The target was thioredoxin from Diorhovirus.

Target sequence: MTVALIRTKGCQGCNIMVDILMQVVKAYAGSSGISFLIFDKTDVPNVILQYLGIKDFPTLVITSFERIVFDEEVVNCTLPKCKGDYFTILEGTQRYVDVTAAIEKYR

Starting binder sequence: QSIIEEIFKTLQELAKENPEYKQIVAAIAFNIFFAVKSQNTKALEKLIRKLQKKPMKSERFEKLIELLKKLVNQ

A model of the two together, with the target as the first chain:
């Protein structure tokens, strides 16, 4: 499982989310299989930002390789697994409890 | 490094050619990007195994799998 905060410069909400994410990291310090990452938006390939419609910062992305499932043919992204089962996107400044709830939903 | 750039170029072309798959391609792209940045080779190996179980019938998708295998064996 990967929990990634995407931030930008001069963003006070981003600074708040960094502080919240550090508290979440401490709460999950005994847990295996969770990686926590912070990126500036300029470090993220534009194809990723564009196809997920990430326009506002901060944005928290929660994803897991275990949830990547293909149908027999990859023909349509109308299935639930295409629309959000691969990752959770939380836009804007979040509360600590909403971040931990999102992580637990993904486990 | 050139392998990583080629991987993301291939993903961009896959999504462009197959707009209905852009969410799946974006999910794959995020997991590759995060695994590379966290130096998590085990996650990349798991992703390759999942992609190989249900491969798209596409030359570009086969190229992606080939590039990922090269990255892991680097």
């Amino acid at each position: 499982m990967t929990v990634a905060l995407i931030r930008t410069k001069g963003c006070q909400g981003c600074n708040i989310m960094v502080d919240i994410l550090m508290q979440v990291v401490k709460a999950y310090a005994g847990s295996s299989g969770i990686s926590f990452l912070i990126f500036d938006k300029t470090d993220v390939p534009n194809v990723i930002l564009q196809y997920l419609g990430i326009k506002d910062f901060p944005t928290l992305v929660i994803t897991s390789f275990e949830r990547i499932v293909f149908d027999e043919e990859v023909v349509n992204c109308t299935l639930p697994k295409c629309k959000g089962d691969y990752f959770t996107i939380l836009e804007g400044t979040q509360r600590y409890v909403d971040v931990t709830a999102a992580i637990e939903k993904y486990r | 490094q050139s392998i990583i750039e080629e991987i993301f170029k291939t993903l961009q072309e896959l999504a462009k050619e197959n707009p209905e798959y852009k969410q799946i391609v974006a999910a794959i792209a995020f997991n590759i990007f995060f695994a590379v940045k966290s130096q998590n080779t085990k996650a990349l190996e798991k992703l390759i195994r999942k992609l190989q179980k249900k491969p798209m019938k596409s030359e570009r998708f086969e190229k992606l799998i080939e590039l990922l295998k090269k990255l892991v064996n680097q």

All structures and binding changes here are predictions from a computational model, not measurements.

The first mutant carried E20Y, in a binder loop where the glutamate only grazed target V75. With E20Y, predicted binding came out about equal to that of the starting design, which remained the reference. The tyrosine lay against target T78, but this new contact apparently added little.

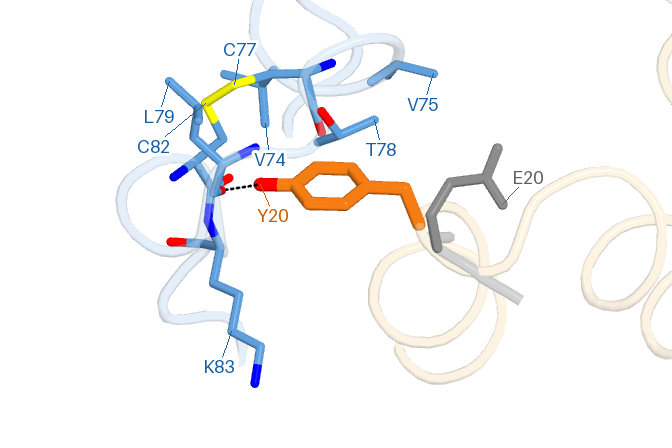
E20Y near target V75 and T78, with the old side chain gray, the new one orange and target residues blue. Dashes in these pictures mark polar contacts in a single prediction; the text counts only contacts that most of the models share.

Next came F33A, in the binder's second helix, where the phenylalanine nestled among target F39, D43, V44, P45 and I48. Under F33A, the predicted affinity moved downward, and the mutation was dropped. The model could not place this binder with confidence. A methyl group probably could not fill the largely hydrophobic patch that the ring had covered.

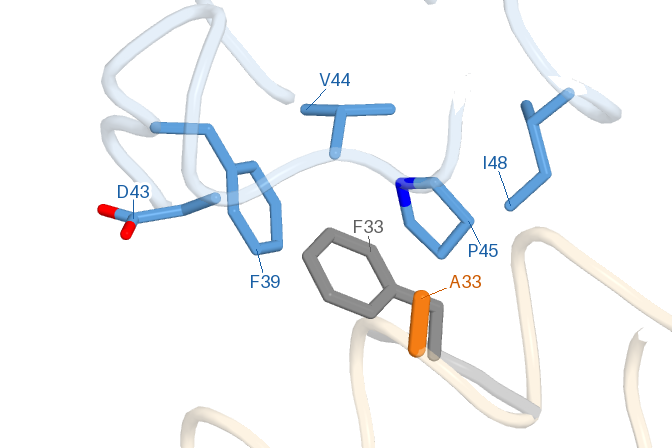
F33A with target F39, D43, V44, P45 and I48.

Y21K and F33K were tried together, replacing a loop tyrosine that touched target V75 and that same phenylalanine. What the pair did was reduce predicted binding sharply, so neither was kept. Again no reliable pose emerged. A charged lysine would be a poor match for the greasy patch around F33, though this mutant alone could not separate the two mutations.

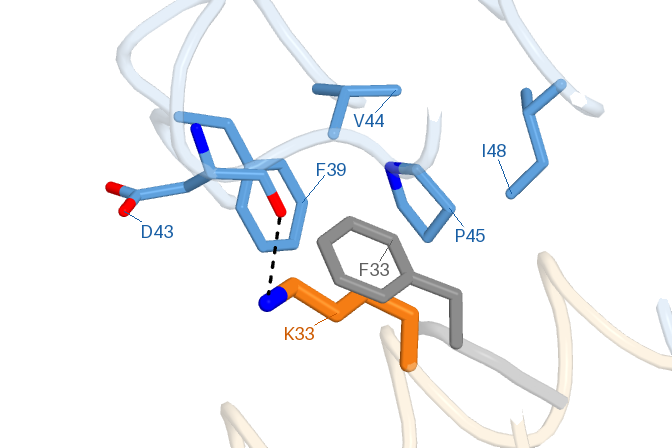
F33K with target F39, D43, V44, P45 and I48.

Q23H and A29M both fell in the second helix. The glutamine had only brushed target Y51, L52 and F87, while the alanine touched target I48. With both mutations, predicted binding came out stronger, and this mutant became the reference. The histidine rested on target K83 and Y86, and the methionine spread across target V47, I48 and Y51. A ring beside a tyrosine and a flexible nonpolar chain on a hydrophobic surface are both plausible gains, but neither was tested alone.

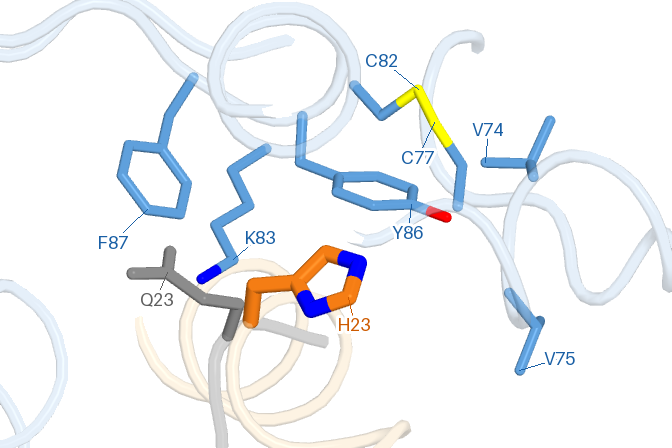
Q23H with target K83, Y86 and F87.

A26G removed a methyl group from the second helix, where it had sat against target Y51, L52 and F87. Under A26G, the computed affinity moved upward, making this the new reference. The glycine hardly met target Y51 and L52, but binder Y21 now reached target F70, and binder F30 and F34 added target A4 and S35, respectively. Glycine usually costs helix stability, yet here losing the side chain may have let the helix settle better against the target.

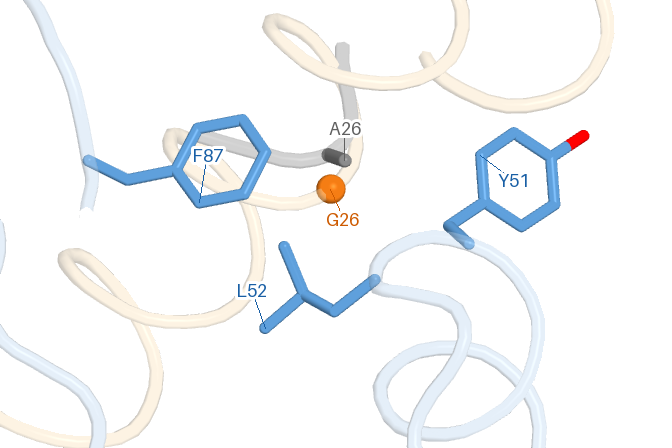
A26G with target Y51, L52 and F87.

G26Y put an aromatic ring at that same position, where the glycine had been skimming target Y51 and L52. What G26Y did was reduce predicted binding, so the glycine stayed. The tyrosine touched target V47 and Y51, and binder H23 gained hydrogen bonds. In the first helix, however, binder F8 lost target P45 and I48, and binder Q12 lost target Y51. The bulky ring probably nudged that helix away.

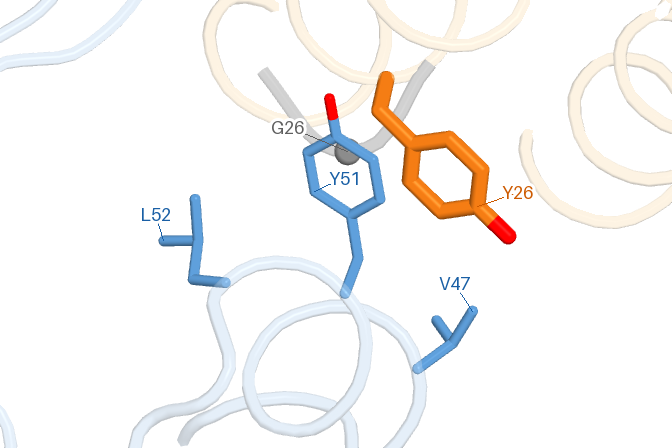
G26Y with target V47, Y51 and L52.

In the binder's third helix, L47I changed a leucine that leaned on target F65 and I68. With L47I, predicted binding came out about equal to the reference, which was retained. The isoleucine, which branches closer to the backbone, made no lasting contact with the target, suggesting that the leucine's contacts had been dispensable.

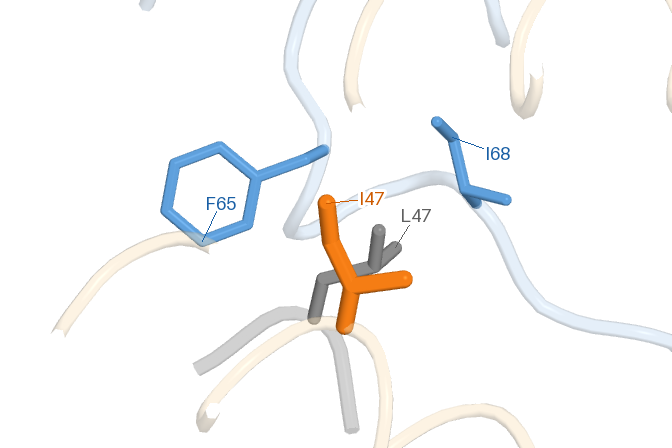
L47I with target F65 and I68.

F61L, in the binder's fourth helix, replaced a ring that touched target F70. Under F61L, the predicted affinity did not really move, and the reference stood. The leucine no longer held on to F70, perhaps at little cost because other binder residues also covered it. A salt bridge from binder K46 to target E66 appeared, but it also turned up with L47I, so it was not specific to this mutation.

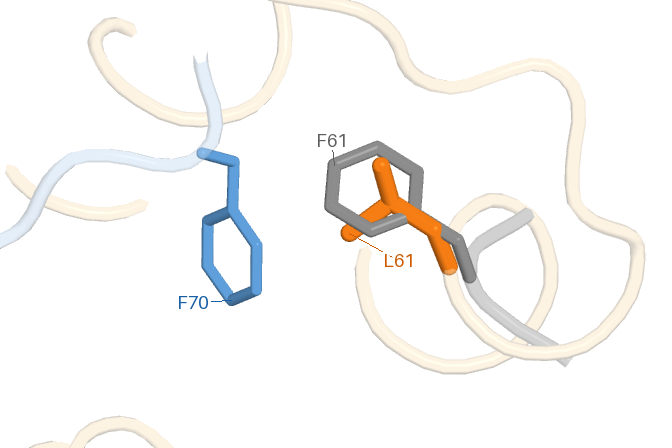
F61L with target F70.

E20A and A27I were paired, changing the loop glutamate that grazed target V75 and a second-helix alanine that touched target F87. What they did was leave predicted binding much as it was, and neither was kept. A20 only brushed target V75 and N76. I27 reached target L52 and I68 as well as F87, while binder I24 lost target Y86 and binder F30 lost target L52. The larger side chain may simply have taken over space from its neighbors.

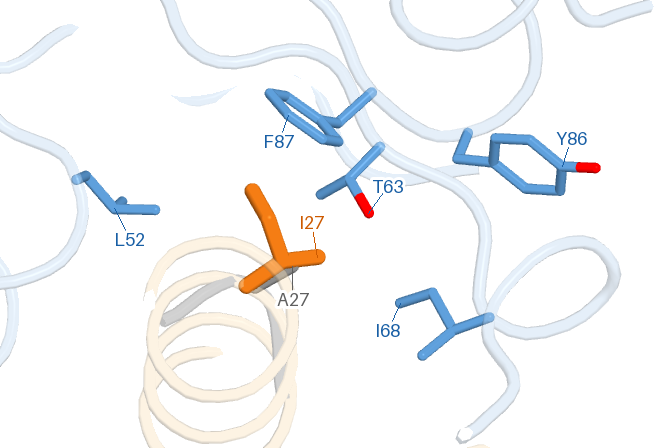
A27I with target L52, I68 and F87.

E20I swapped that same glutamate, at the fringe of target V75, for a branched hydrophobic residue. With E20I, predicted binding came out about level, leaving the reference unchanged. The isoleucine did settle against V75, while a little packing was lost elsewhere. Tyrosine, alanine and isoleucine had now all appeared here without clear effect, as might be expected at the rim of an interface.

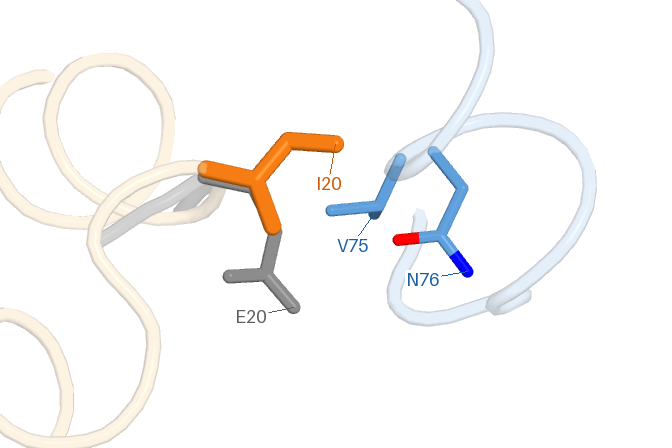
E20I with target V75 and N76.

G26S came with K54E. The glycine lay near target Y51 and L52, and the lysine, in a binder loop, formed a salt bridge with target D71. Under this pair, the predicted affinity moved downward, and both were discarded. The serine pressed on target Y51 and F87, while the glutamate touched target F70 and the bridge was gone. Crowding at position 26 would fit the alanine and tyrosine results, but placing a negative charge near D71 could equally have been responsible.

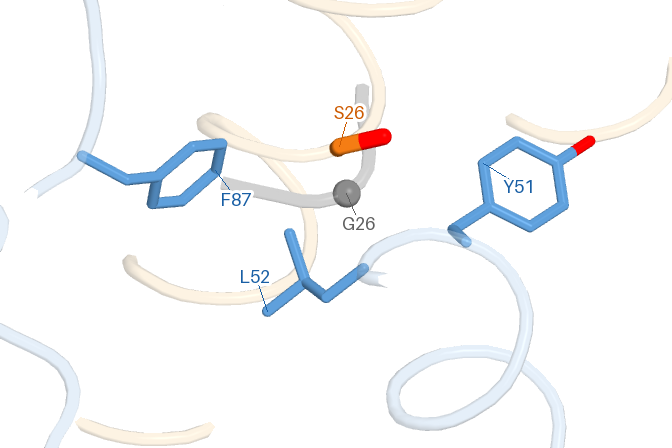
G26S with target Y51, L52 and F87.

N31Q lengthened a second-helix asparagine that hydrogen-bonded to target T63 and touched target F65 and I68. What N31Q did was leave modelled binding essentially as it was, so the asparagine stayed. The glutamine kept the hydrogen bond and both neighbors, and also packed against T63. The site evidently had room for a longer amide.

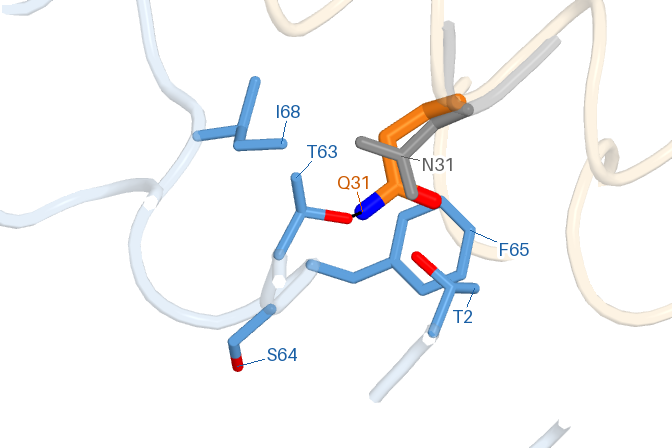
N31Q with target T63, F65 and I68.

Y21K was then combined with N31T. The tyrosine had been touching target F70 and V75, and the asparagine had supplied the hydrogen bond to target T63. With these mutations, predicted binding came out about equal to the reference, and neither was adopted. The lysine lay against target E72, and the threonine kept target F65 and I68 without the hydrogen bond, which therefore seemed optional. Tolerance of Y21K here also pointed to F33K as the likelier cause of the earlier large drop, although the surrounding sequence differed.

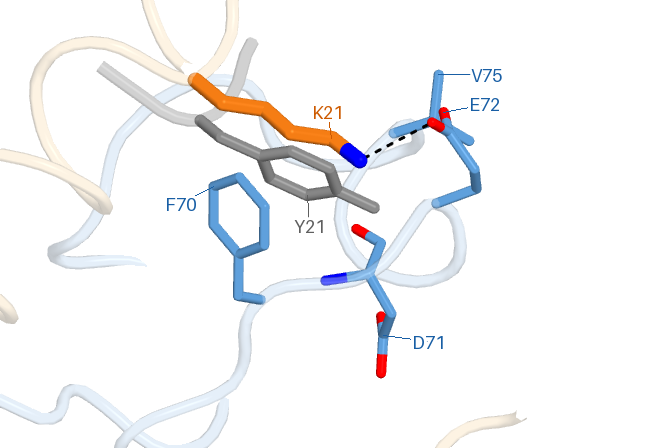
Y21K with target F70, E72 and V75.

A15L and V25A enlarged a side chain in the first helix and shrank one in the second, both of which touched target Y51. Under the two mutations, the computed affinity moved downward, and the reference held. Both new residues still met Y51, but binder K22 lost it, and binder F61 lost target F70. Shifting bulk around Y51 may have spoiled the fit, though the contacts did not show which mutation mattered.

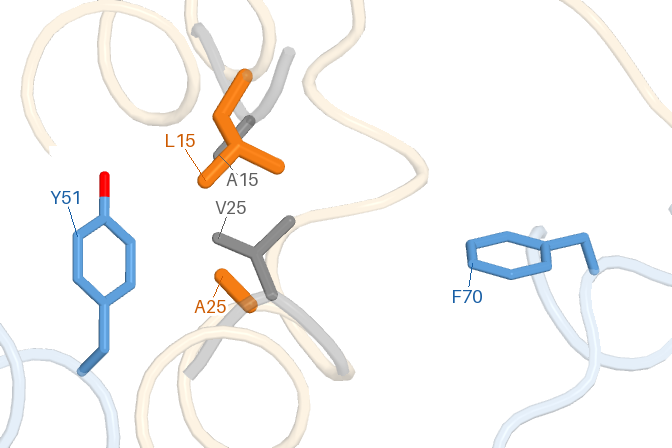
V25A and A15L with target Y51 and F70.

K50L, in the third helix, replaced a lysine that lay along target E66 and I68 and hydrogen-bonded to the E66 backbone. What K50L did was leave predicted binding about where it had been, and it was not carried forward. The leucine gave up the hydrogen bond and touched target F65 instead, possibly an even trade of polar for nonpolar contact.

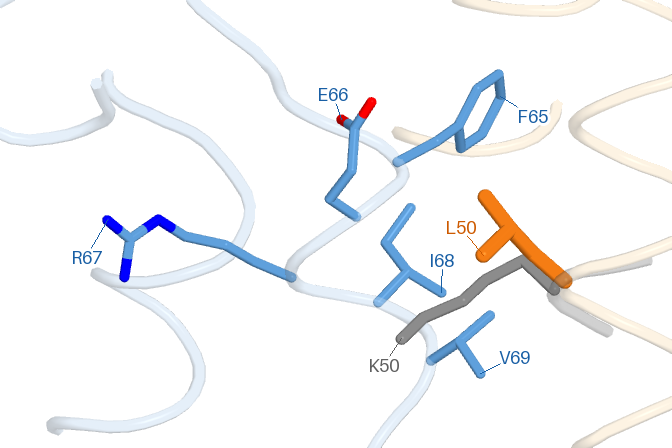
K50L with target F65, E66 and I68.

I24P fell near the start of the second helix, where the isoleucine touched target I68, V69, F70 and Y86. With I24P, predicted binding came out stronger, and this mutant became the reference. The proline kept only F70 and Y86, binder A27 shifted from target F87 to Y86, and the bridge from binder K46 to target E66 returned. The contacts did not readily explain the gain. Proline is often comfortable in a helix's first turn, and it may have stiffened the backbone while presenting its ring to the target's aromatics.

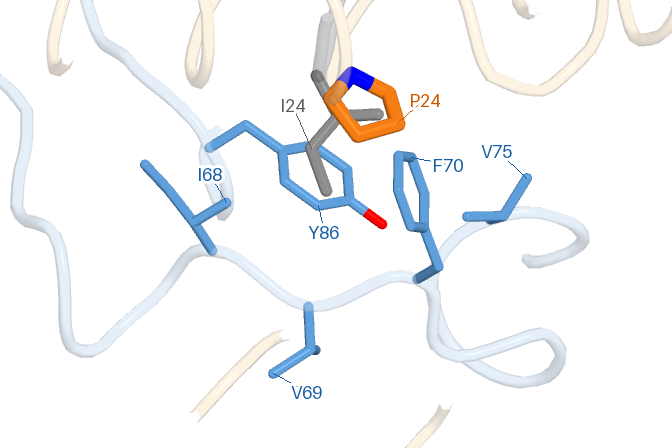
I24P with target I68, V69, F70 and Y86.

F30V and K50F were made together. The phenylalanine, in the middle of the second helix, reached target A4, I48, L52, V61 and T63, while the lysine touched target F65 and E66 and bonded to the E66 backbone. Under this pair, the predicted affinity moved downward, so both were dropped. V30 kept target I48 and L52 and added Y51 and F87, but no longer reached the strand residues A4, V61 and T63. F50 lay on target I68 and F70, and binder Q12, A15 and K22 all lost target Y51. Since position 50 had tolerated leucine, an underfilled pocket at position 30 was the likelier cause, though it was not isolated.

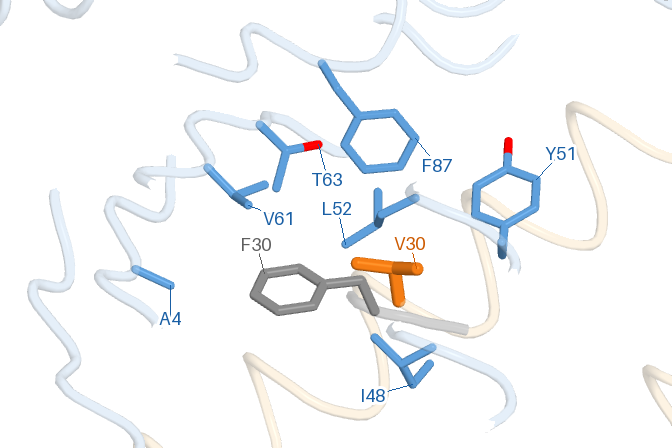
F30V with target A4, I48, L52, V61 and T63.

E5S changed a first-helix glutamate that had no persistent contact with the target. What E5S did was leave predicted binding about the same, and the reference was kept. The serine also stayed clear of the target, presumably too distant to matter.

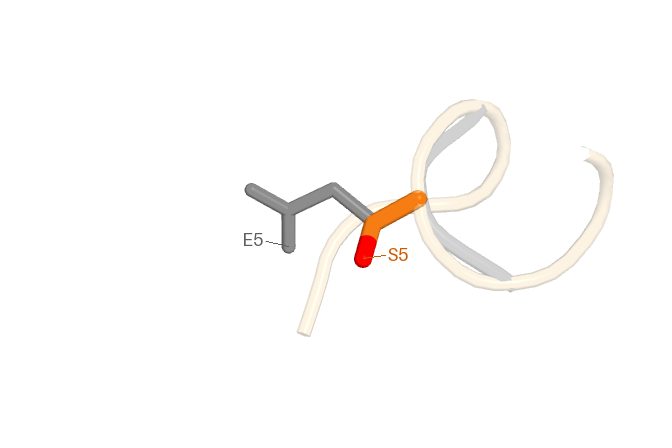
E5S, with no target residue close enough to be drawn.

The best design overall carried Q23H, I24P, A26G and A29M. It was predicted to bind far better than the starting design, with a confidently modelled interface.

Final binder sequence: QSIIEEIFKTLQELAKENPEYKHPVGAIMFNIFFAVKSQNTKALEKLIRKLQKKPMKSERFEKLIELLKKLVNQ

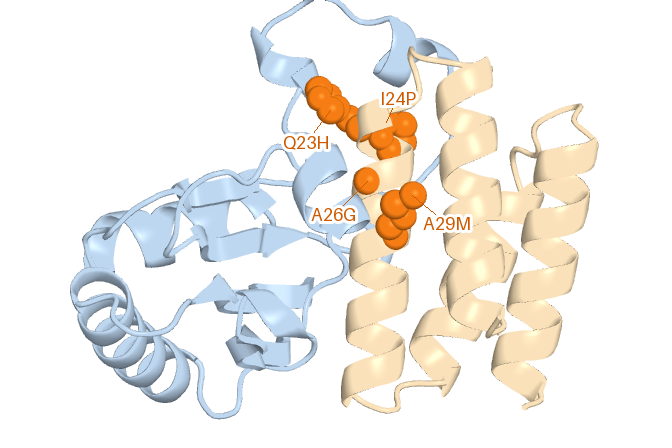
The final complex, with the target pale blue, the binder pale orange and side chains that differ from the start as orange spheres.

For this target, the predictions favored a largely hydrophobic interface carried by the binder's second helix. The clearest need was a large nonpolar side chain at binder position 33, with phenylalanine covering target F39, V44, P45 and I48. Binder F30 also looked worth keeping for its reach toward target A4 and V61. Binder F34, against target L37 and F39, was never varied.

Nearby, the predictions favored glycine at binder position 26, beside target Y51, and proline at 24, against target F70 and Y86. Histidine at 23 and methionine at 29 were favored as a pair, adding contact with target Y86 and the V47, I48 and Y51 surface. Binder positions 5, 20, 21, 27, 31, 47, 50 and 61 accepted at least some substitutions with little predicted change.

The predictions argued against small or charged residues at binder position 33 and bulk at 26. With less certainty, because the mutations came in pairs, they also discouraged shrinking binder F30, redistributing bulk around target Y51, and placing a negative charge near target D71.